Engineer: The target is a methylated-DNA-[protein]-cysteine S-methyltransferase DNA binding domain-containing protein. Its site spans helices and loops, mixing hydrophobic patches with arginines.

Target sequence: MSGTGDETSGEFPANPEDQEGPEGPGGAEGPELPEYAERVLAVAELIPAGRVMTYGDVAEWLEEGGPRQVGRVMALYGGAVPWWRVVRADGRLLPGSELRALAHYRDEGTPLRTAPHAADDHIPRLDMRRARWDGRPD

Starting minibinder, 84 residues: SLNRVLIIEAVFELVEREFPDLGLDGPIGEGDEGNERSLWYEDKDGREIYVDVEFLNEEETEASVRVTDEDGTVLLETTLRLPQ

Analyst: Every structure here, and every gain, loss or neutral effect, is a computational estimate rather than a measurement. The binder's first helix lies against target A75, L76 and Y77, while its strands reach Y55, W83, L94 and several arginines. Each variant is built from and compared with the reference, the best design so far.

Engineer: Does G to W at position 31 retain, exceed or fall short of the starting design's binding?

Analyst: It is predicted to fall far short. Binder G31 grazes target M74, G78, G79 and W83, and with tryptophan no reliable binding arrangement emerges. The ring probably has no room.

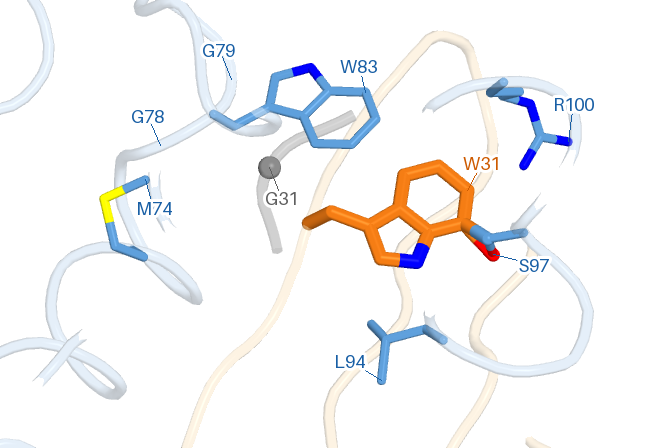
G to W at position 31 near target M74, G78, G79 and W83, with the old residue gray, the new orange and the target's blue. These views use one predicted model apiece and draw its polar contacts as dashes; the text counts only contacts that most of the models share.

Engineer: If we make D to N at position 32, do we lose affinity?

Analyst: No, predicted affinity rises sharply, making this the reference. Aspartate only brushes the target, whereas asparagine packs against and hydrogen-bonds to target R100. Binder G31 also gains a backbone hydrogen bond with target M74. A neutral amide may be easier to bury here than a charge.

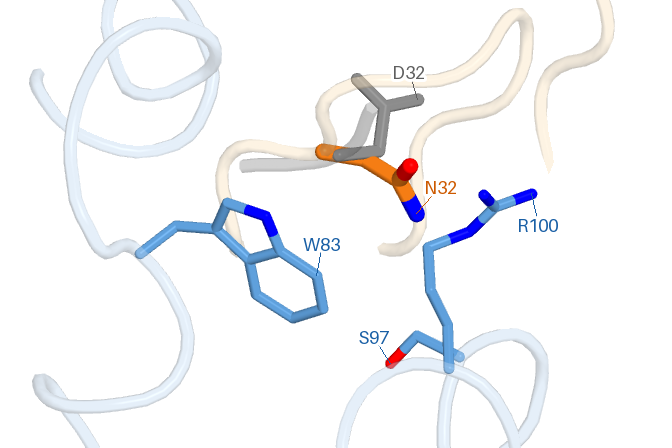
D to N at position 32, beside target W83, S97 and R100.

Engineer: Are S to A at position 1 and E to G at position 36 likely to strengthen binding?

Analyst: No, they are expected to weaken it greatly. Position 1 makes no lasting contact either way. Position 36 loses its salt bridge to target R100, and the binder shifts. Glycine may loosen the strand, though neither replacement is isolated.

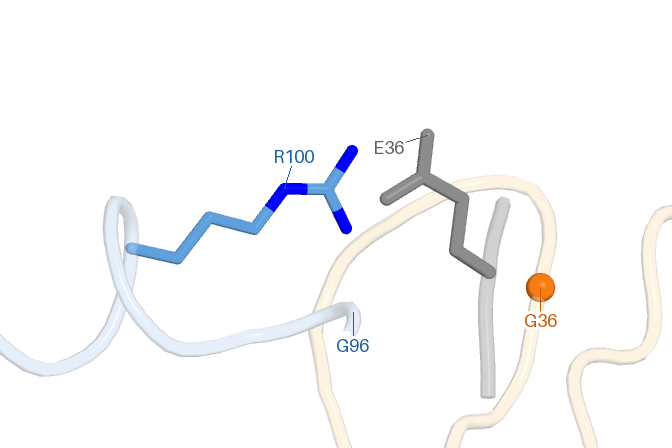
E to G at position 36, near target G96 and R100.

Engineer: How does G to A at position 29 compare with the reference?

Analyst: Its modelled binding falls far short. Alanine keeps the backbone hydrogen bond to target Y55 and meets A75, but loses the backbone bond with G71. Binder G31, N32 and E33 lose hydrogen bonds too, suggesting that in this setting the methyl displaces the strand.

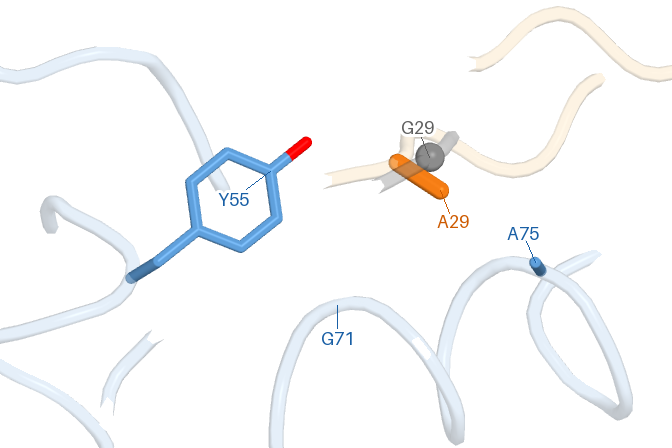
G to A at position 29, with target Y55, G71 and A75.

Engineer: Does N to W at position 32 cost affinity?

Analyst: Yes, computed affinity falls steeply. Tryptophan gives up target R100 to lie against G78, G79 and W83 and hydrogen-bond to the M74 backbone. The binder moves, and its E30 leaves target W83 and L94, so the bulk seems to fit at its neighbours' expense.

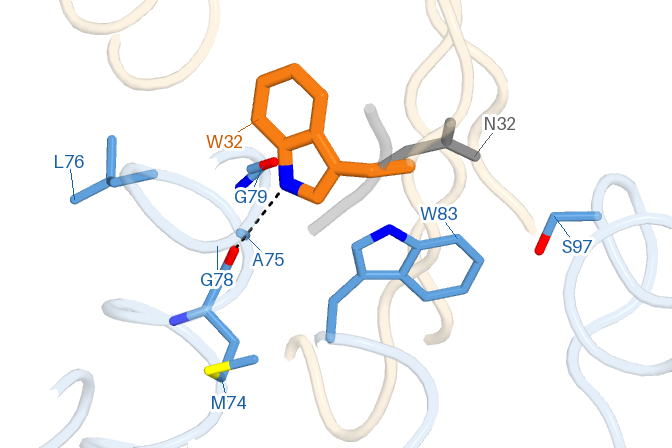
N to W at position 32, among target M74, G78, G79 and W83.

Engineer: Should F to V at position 12 with N to D at position 32 strengthen binding?

Analyst: No, predicted binding is far weaker, with no dependable placement. The pair removes the ring covering target R72, A75 and L76 and undoes the favorable amide beside R100. Their shares cannot be separated.

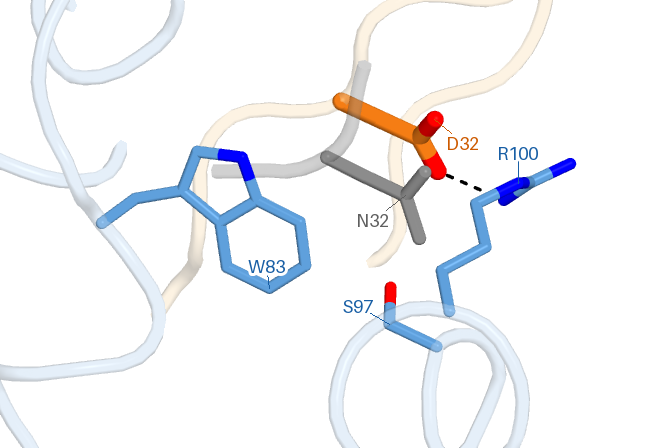
N to D at position 32, near target W83, S97 and R100.

Engineer: Where do E to Y at position 36 and Y to M at position 50 leave binding?

Analyst: Far below the reference, by prediction. In the reference, binder E36 pairs with target R100, and binder Y50 rests on target L94 and P95. The variant has no trustworthy placement, so new contacts cannot explain the loss.

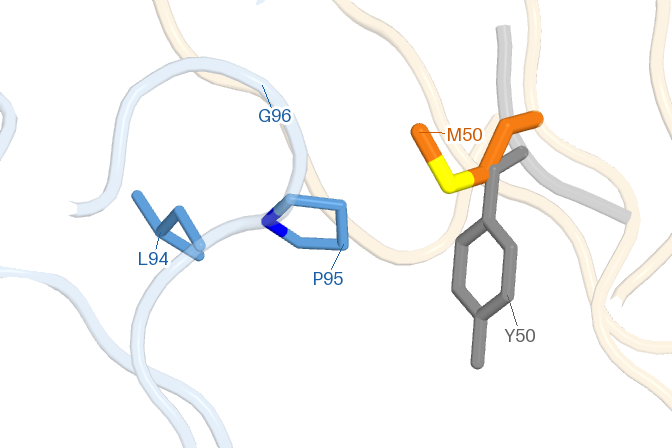
Y to M at position 50, by target L94, P95 and G96.

Engineer: If we make E to Q at position 30 and R to L at position 37, do we lose affinity?

Analyst: No, we gain predicted affinity, and both carry forward. Position 30 trades packing against target W83 and L94 for Y55 and M74, and its S97 hydrogen bond for bonds to Y55 and the W83 backbone. Leucine packs against target A75, where arginine bonds to the backbone. The binder shifts, and its G29 loses its backbone bonds. Uncharged side chains may suit this partly hydrophobic patch, but the credit belongs to the pair.

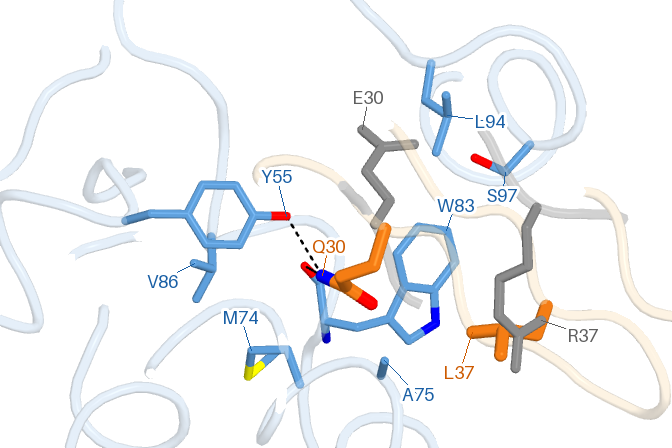
E to Q at position 30 and R to L at position 37, with target Y55, M74, A75 and W83.

Engineer: Are D to T at position 25, G to A at position 29 and E to D at position 33 likely to help?

Analyst: No, modelled binding is much weaker. Position 25 lets go of target R68, while alanine engages Y55 and A75. The shorter acid at 33 keeps target W83 and forms a salt bridge with R100, but loses H104. No single cause is isolated.

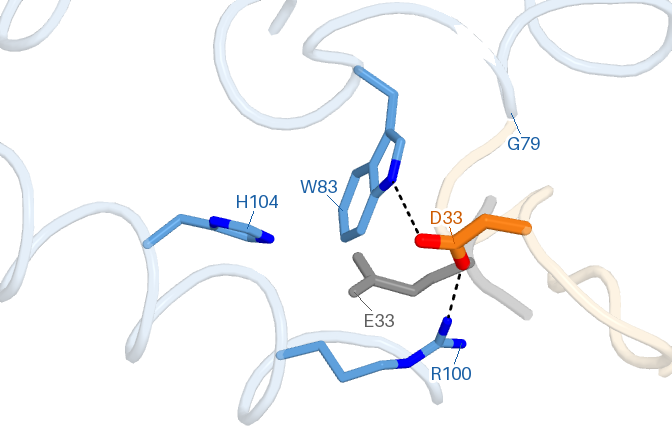
E to D at position 33, near target W83, R100 and H104.

Engineer: Does G to A at position 29 alone match, exceed or trail this reference?

Analyst: It trails badly in predicted binding. Glycine skims target Y55 and L94, whereas alanine bonds to Y55 through its backbone and presses on M74 and A75. Binder E9, D25 and P27 lose packing, which apparently outweighs the local gains.

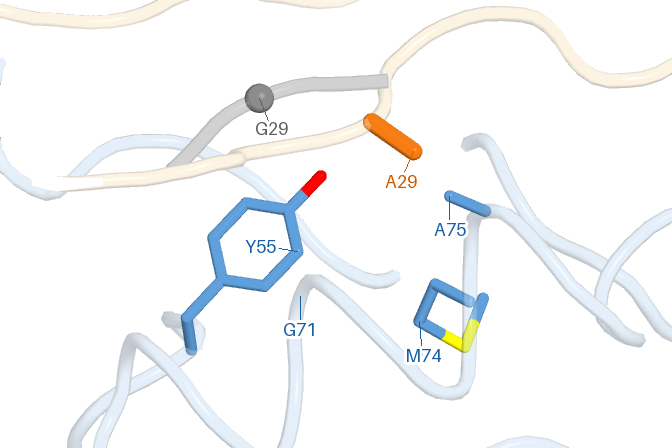
G to A at position 29, beside target Y55, M74 and A75.

Engineer: Do we lose affinity with P to I at position 27, I to V at position 28 and E to V at position 48?

Analyst: Yes, the computed drop is large. Position 27 keeps target G71 but loses R72, position 28 moves from target R68 to Y55 and L94, and position 48 loses its salt bridge to target R92. Releasing these arginines together plausibly hurts.

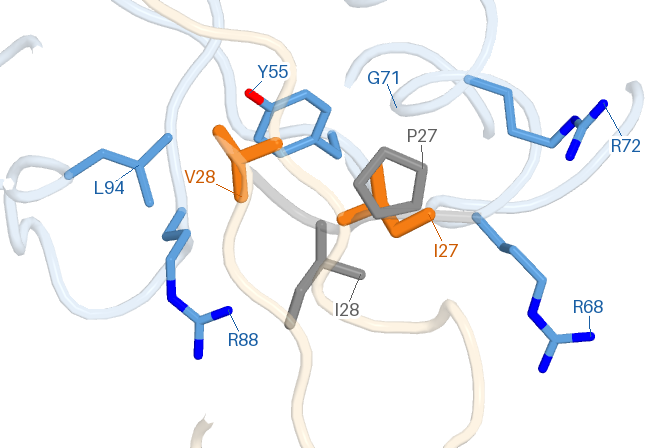
P to I at position 27 and I to V at position 28, with target Y55, R68, G71 and R72.

Engineer: Is D to T at position 25 with P to A at position 27 likely to strengthen binding?

Analyst: No, it is predicted to weaken it. Threonine stays against target R68 and adds a hydrogen bond, but alanine scarcely reaches G71 and R72, where proline packs. The binder shifts, and its Q30 loses its bonds to target Y55. Proline's rigidity may help hold this loop.

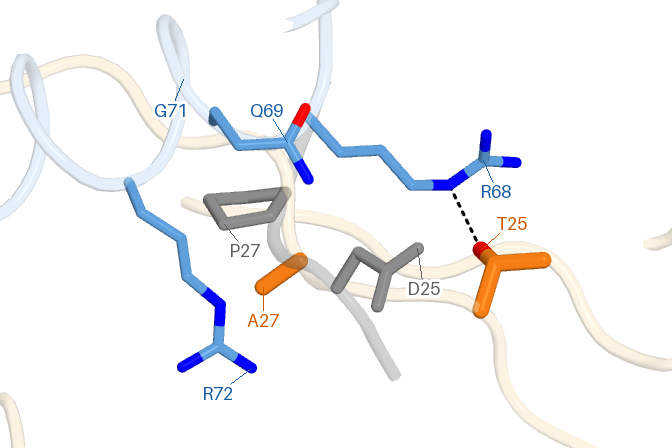
D to T at position 25 and P to A at position 27, near target R68, G71 and R72.

Engineer: Do E to D at position 13, G to A at position 29 and W to A at position 40 retain, exceed or fall short of the reference's binding?

Analyst: They are predicted to exceed it, and this variant becomes the reference. Position 13 has no stable contact either way. Binder W40 covers target R88, R92, L94 and P95, while A40 only grazes L94. Binder A29 now nestles against target Y55, R88 and L94. Removing the large ring may make room for the methyl, which would explain why alanine fares poorly with tryptophan present.

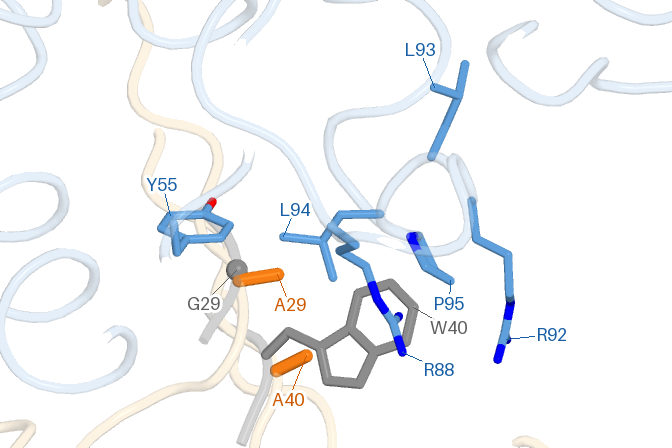
W to A at position 40 and G to A at position 29, with target Y55, R88 and L94.

Engineer: If we make E to D at position 33, E to R at position 36 and D to H at position 52, does affinity fall?

Analyst: No, predicted affinity is roughly kept, and the reference stays. Position 33 loses target W83 and H104 but forms a salt bridge with R100, perhaps offsetting the one lost at position 36. Position 52 remains marginal.

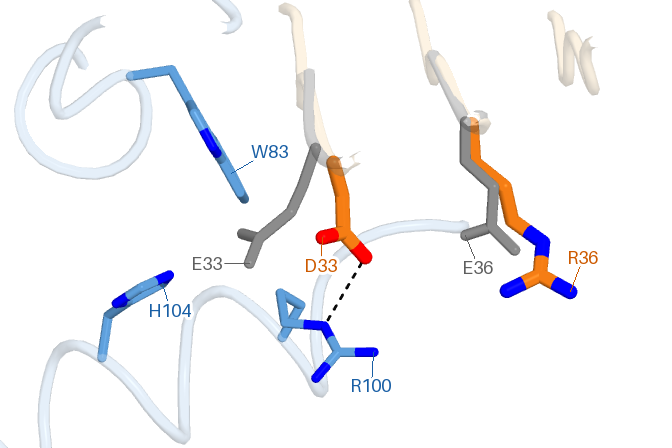
E to D at position 33 and E to R at position 36, near target W83, R100 and H104.

Engineer: Is D to S at position 52 likely to strengthen binding?

Analyst: No, it is predicted to be neutral and is not kept. Aspartate merely brushes target P95 and G96, and serine makes no lasting contact, so little seems at stake.

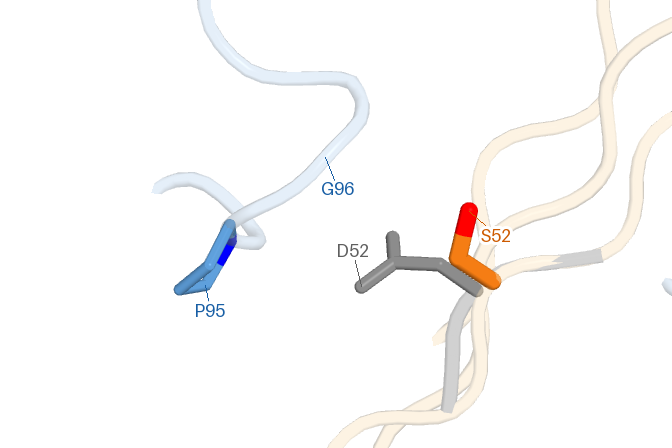
D to S at position 52, by target P95 and G96.

Engineer: How do V to S at position 5, E to D at position 33 and L to D at position 39 compare with the reference?

Analyst: Expected binding falls far short, with no convincing complex. In the reference, binder V5 meets target Y77, binder E33 bonds to target W83 and H104, and binder L39 skims target A75 and L94. Making hydrophobic positions polar could disturb the interface or the fold.

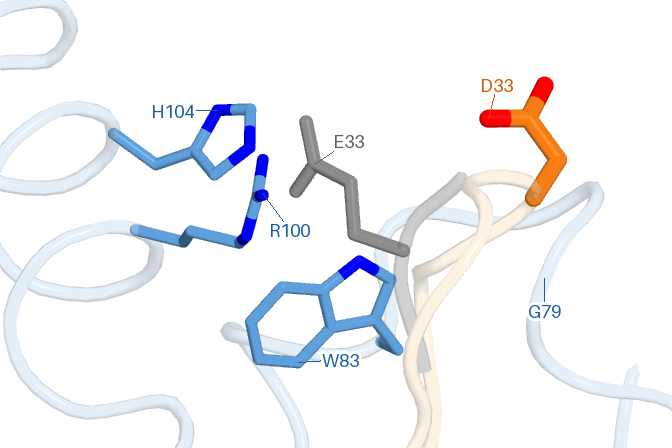
E to D at position 33 near target W83, R100 and H104, with the variant laid onto the reference's pose.

Engineer: Does E to M at position 36 cost affinity?

Analyst: No, computed affinity holds about level, and the reference stands. Methionine packs along target R100 in place of the salt bridge, suggesting that the charge is dispensable.

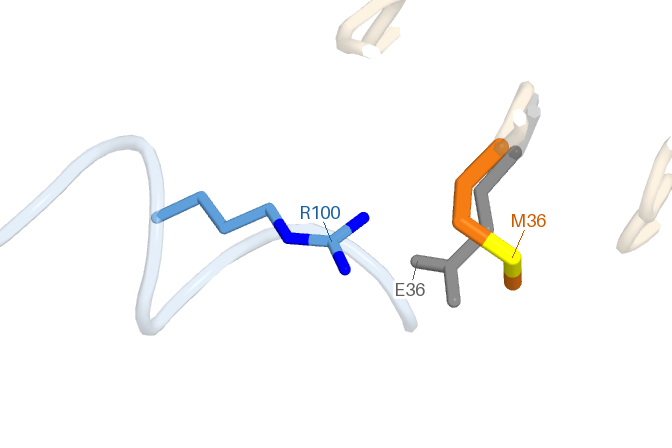
E to M at position 36, beside target R100.

Engineer: Which design ranks best overall?

Analyst: The one with D13, A29, Q30, N32, L37 and A40, predicted to bind far better than the start.

Its sequence: SLNRVLIIEAVFDLVEREFPDLGLDGPIAQGNEGNELSLAYEDKDGREIYVDVEFLNEEETEASVRVTDEDGTVLLETTLRLPQ

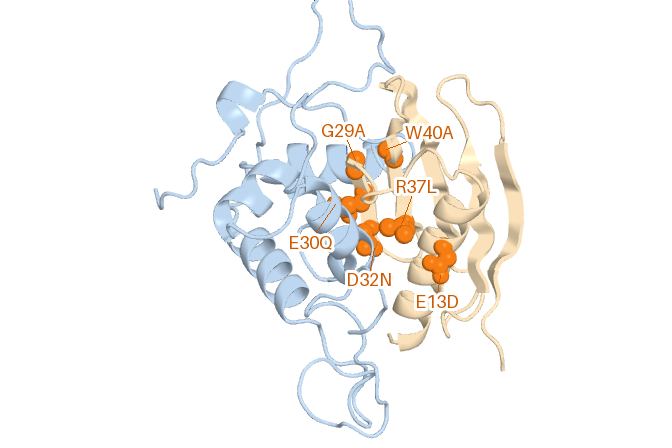
The final complex, target pale blue and binder pale orange, with side chains that differ from the start as orange spheres.

Engineer: What does this target want from a binder?

Analyst: The predictions favor neutral amides at binder positions 30 and 32, bonding to target Y55 and the backbone of M74, A75 and W83, with the clearest evidence for asparagine at 32. In the best model, hydrophobic binder V5, I8, F12 and L37 cover target A75 to Y77, and binder P27 rests on target G71 and R72. Binder E33 reaches target W83 and H104, while binder E42 and E48 pair with target arginines. Position 36 accepts glutamate or methionine, and 52 is tolerant.

The predictions disfavor tryptophan at 31 or 32, aspartate at 32, and alanine at 29 while tryptophan occupies 40. Less certainly, since those replacements come in groups, they disfavor glycine at 36, losing proline at 27, and polar residues at 5 and 39.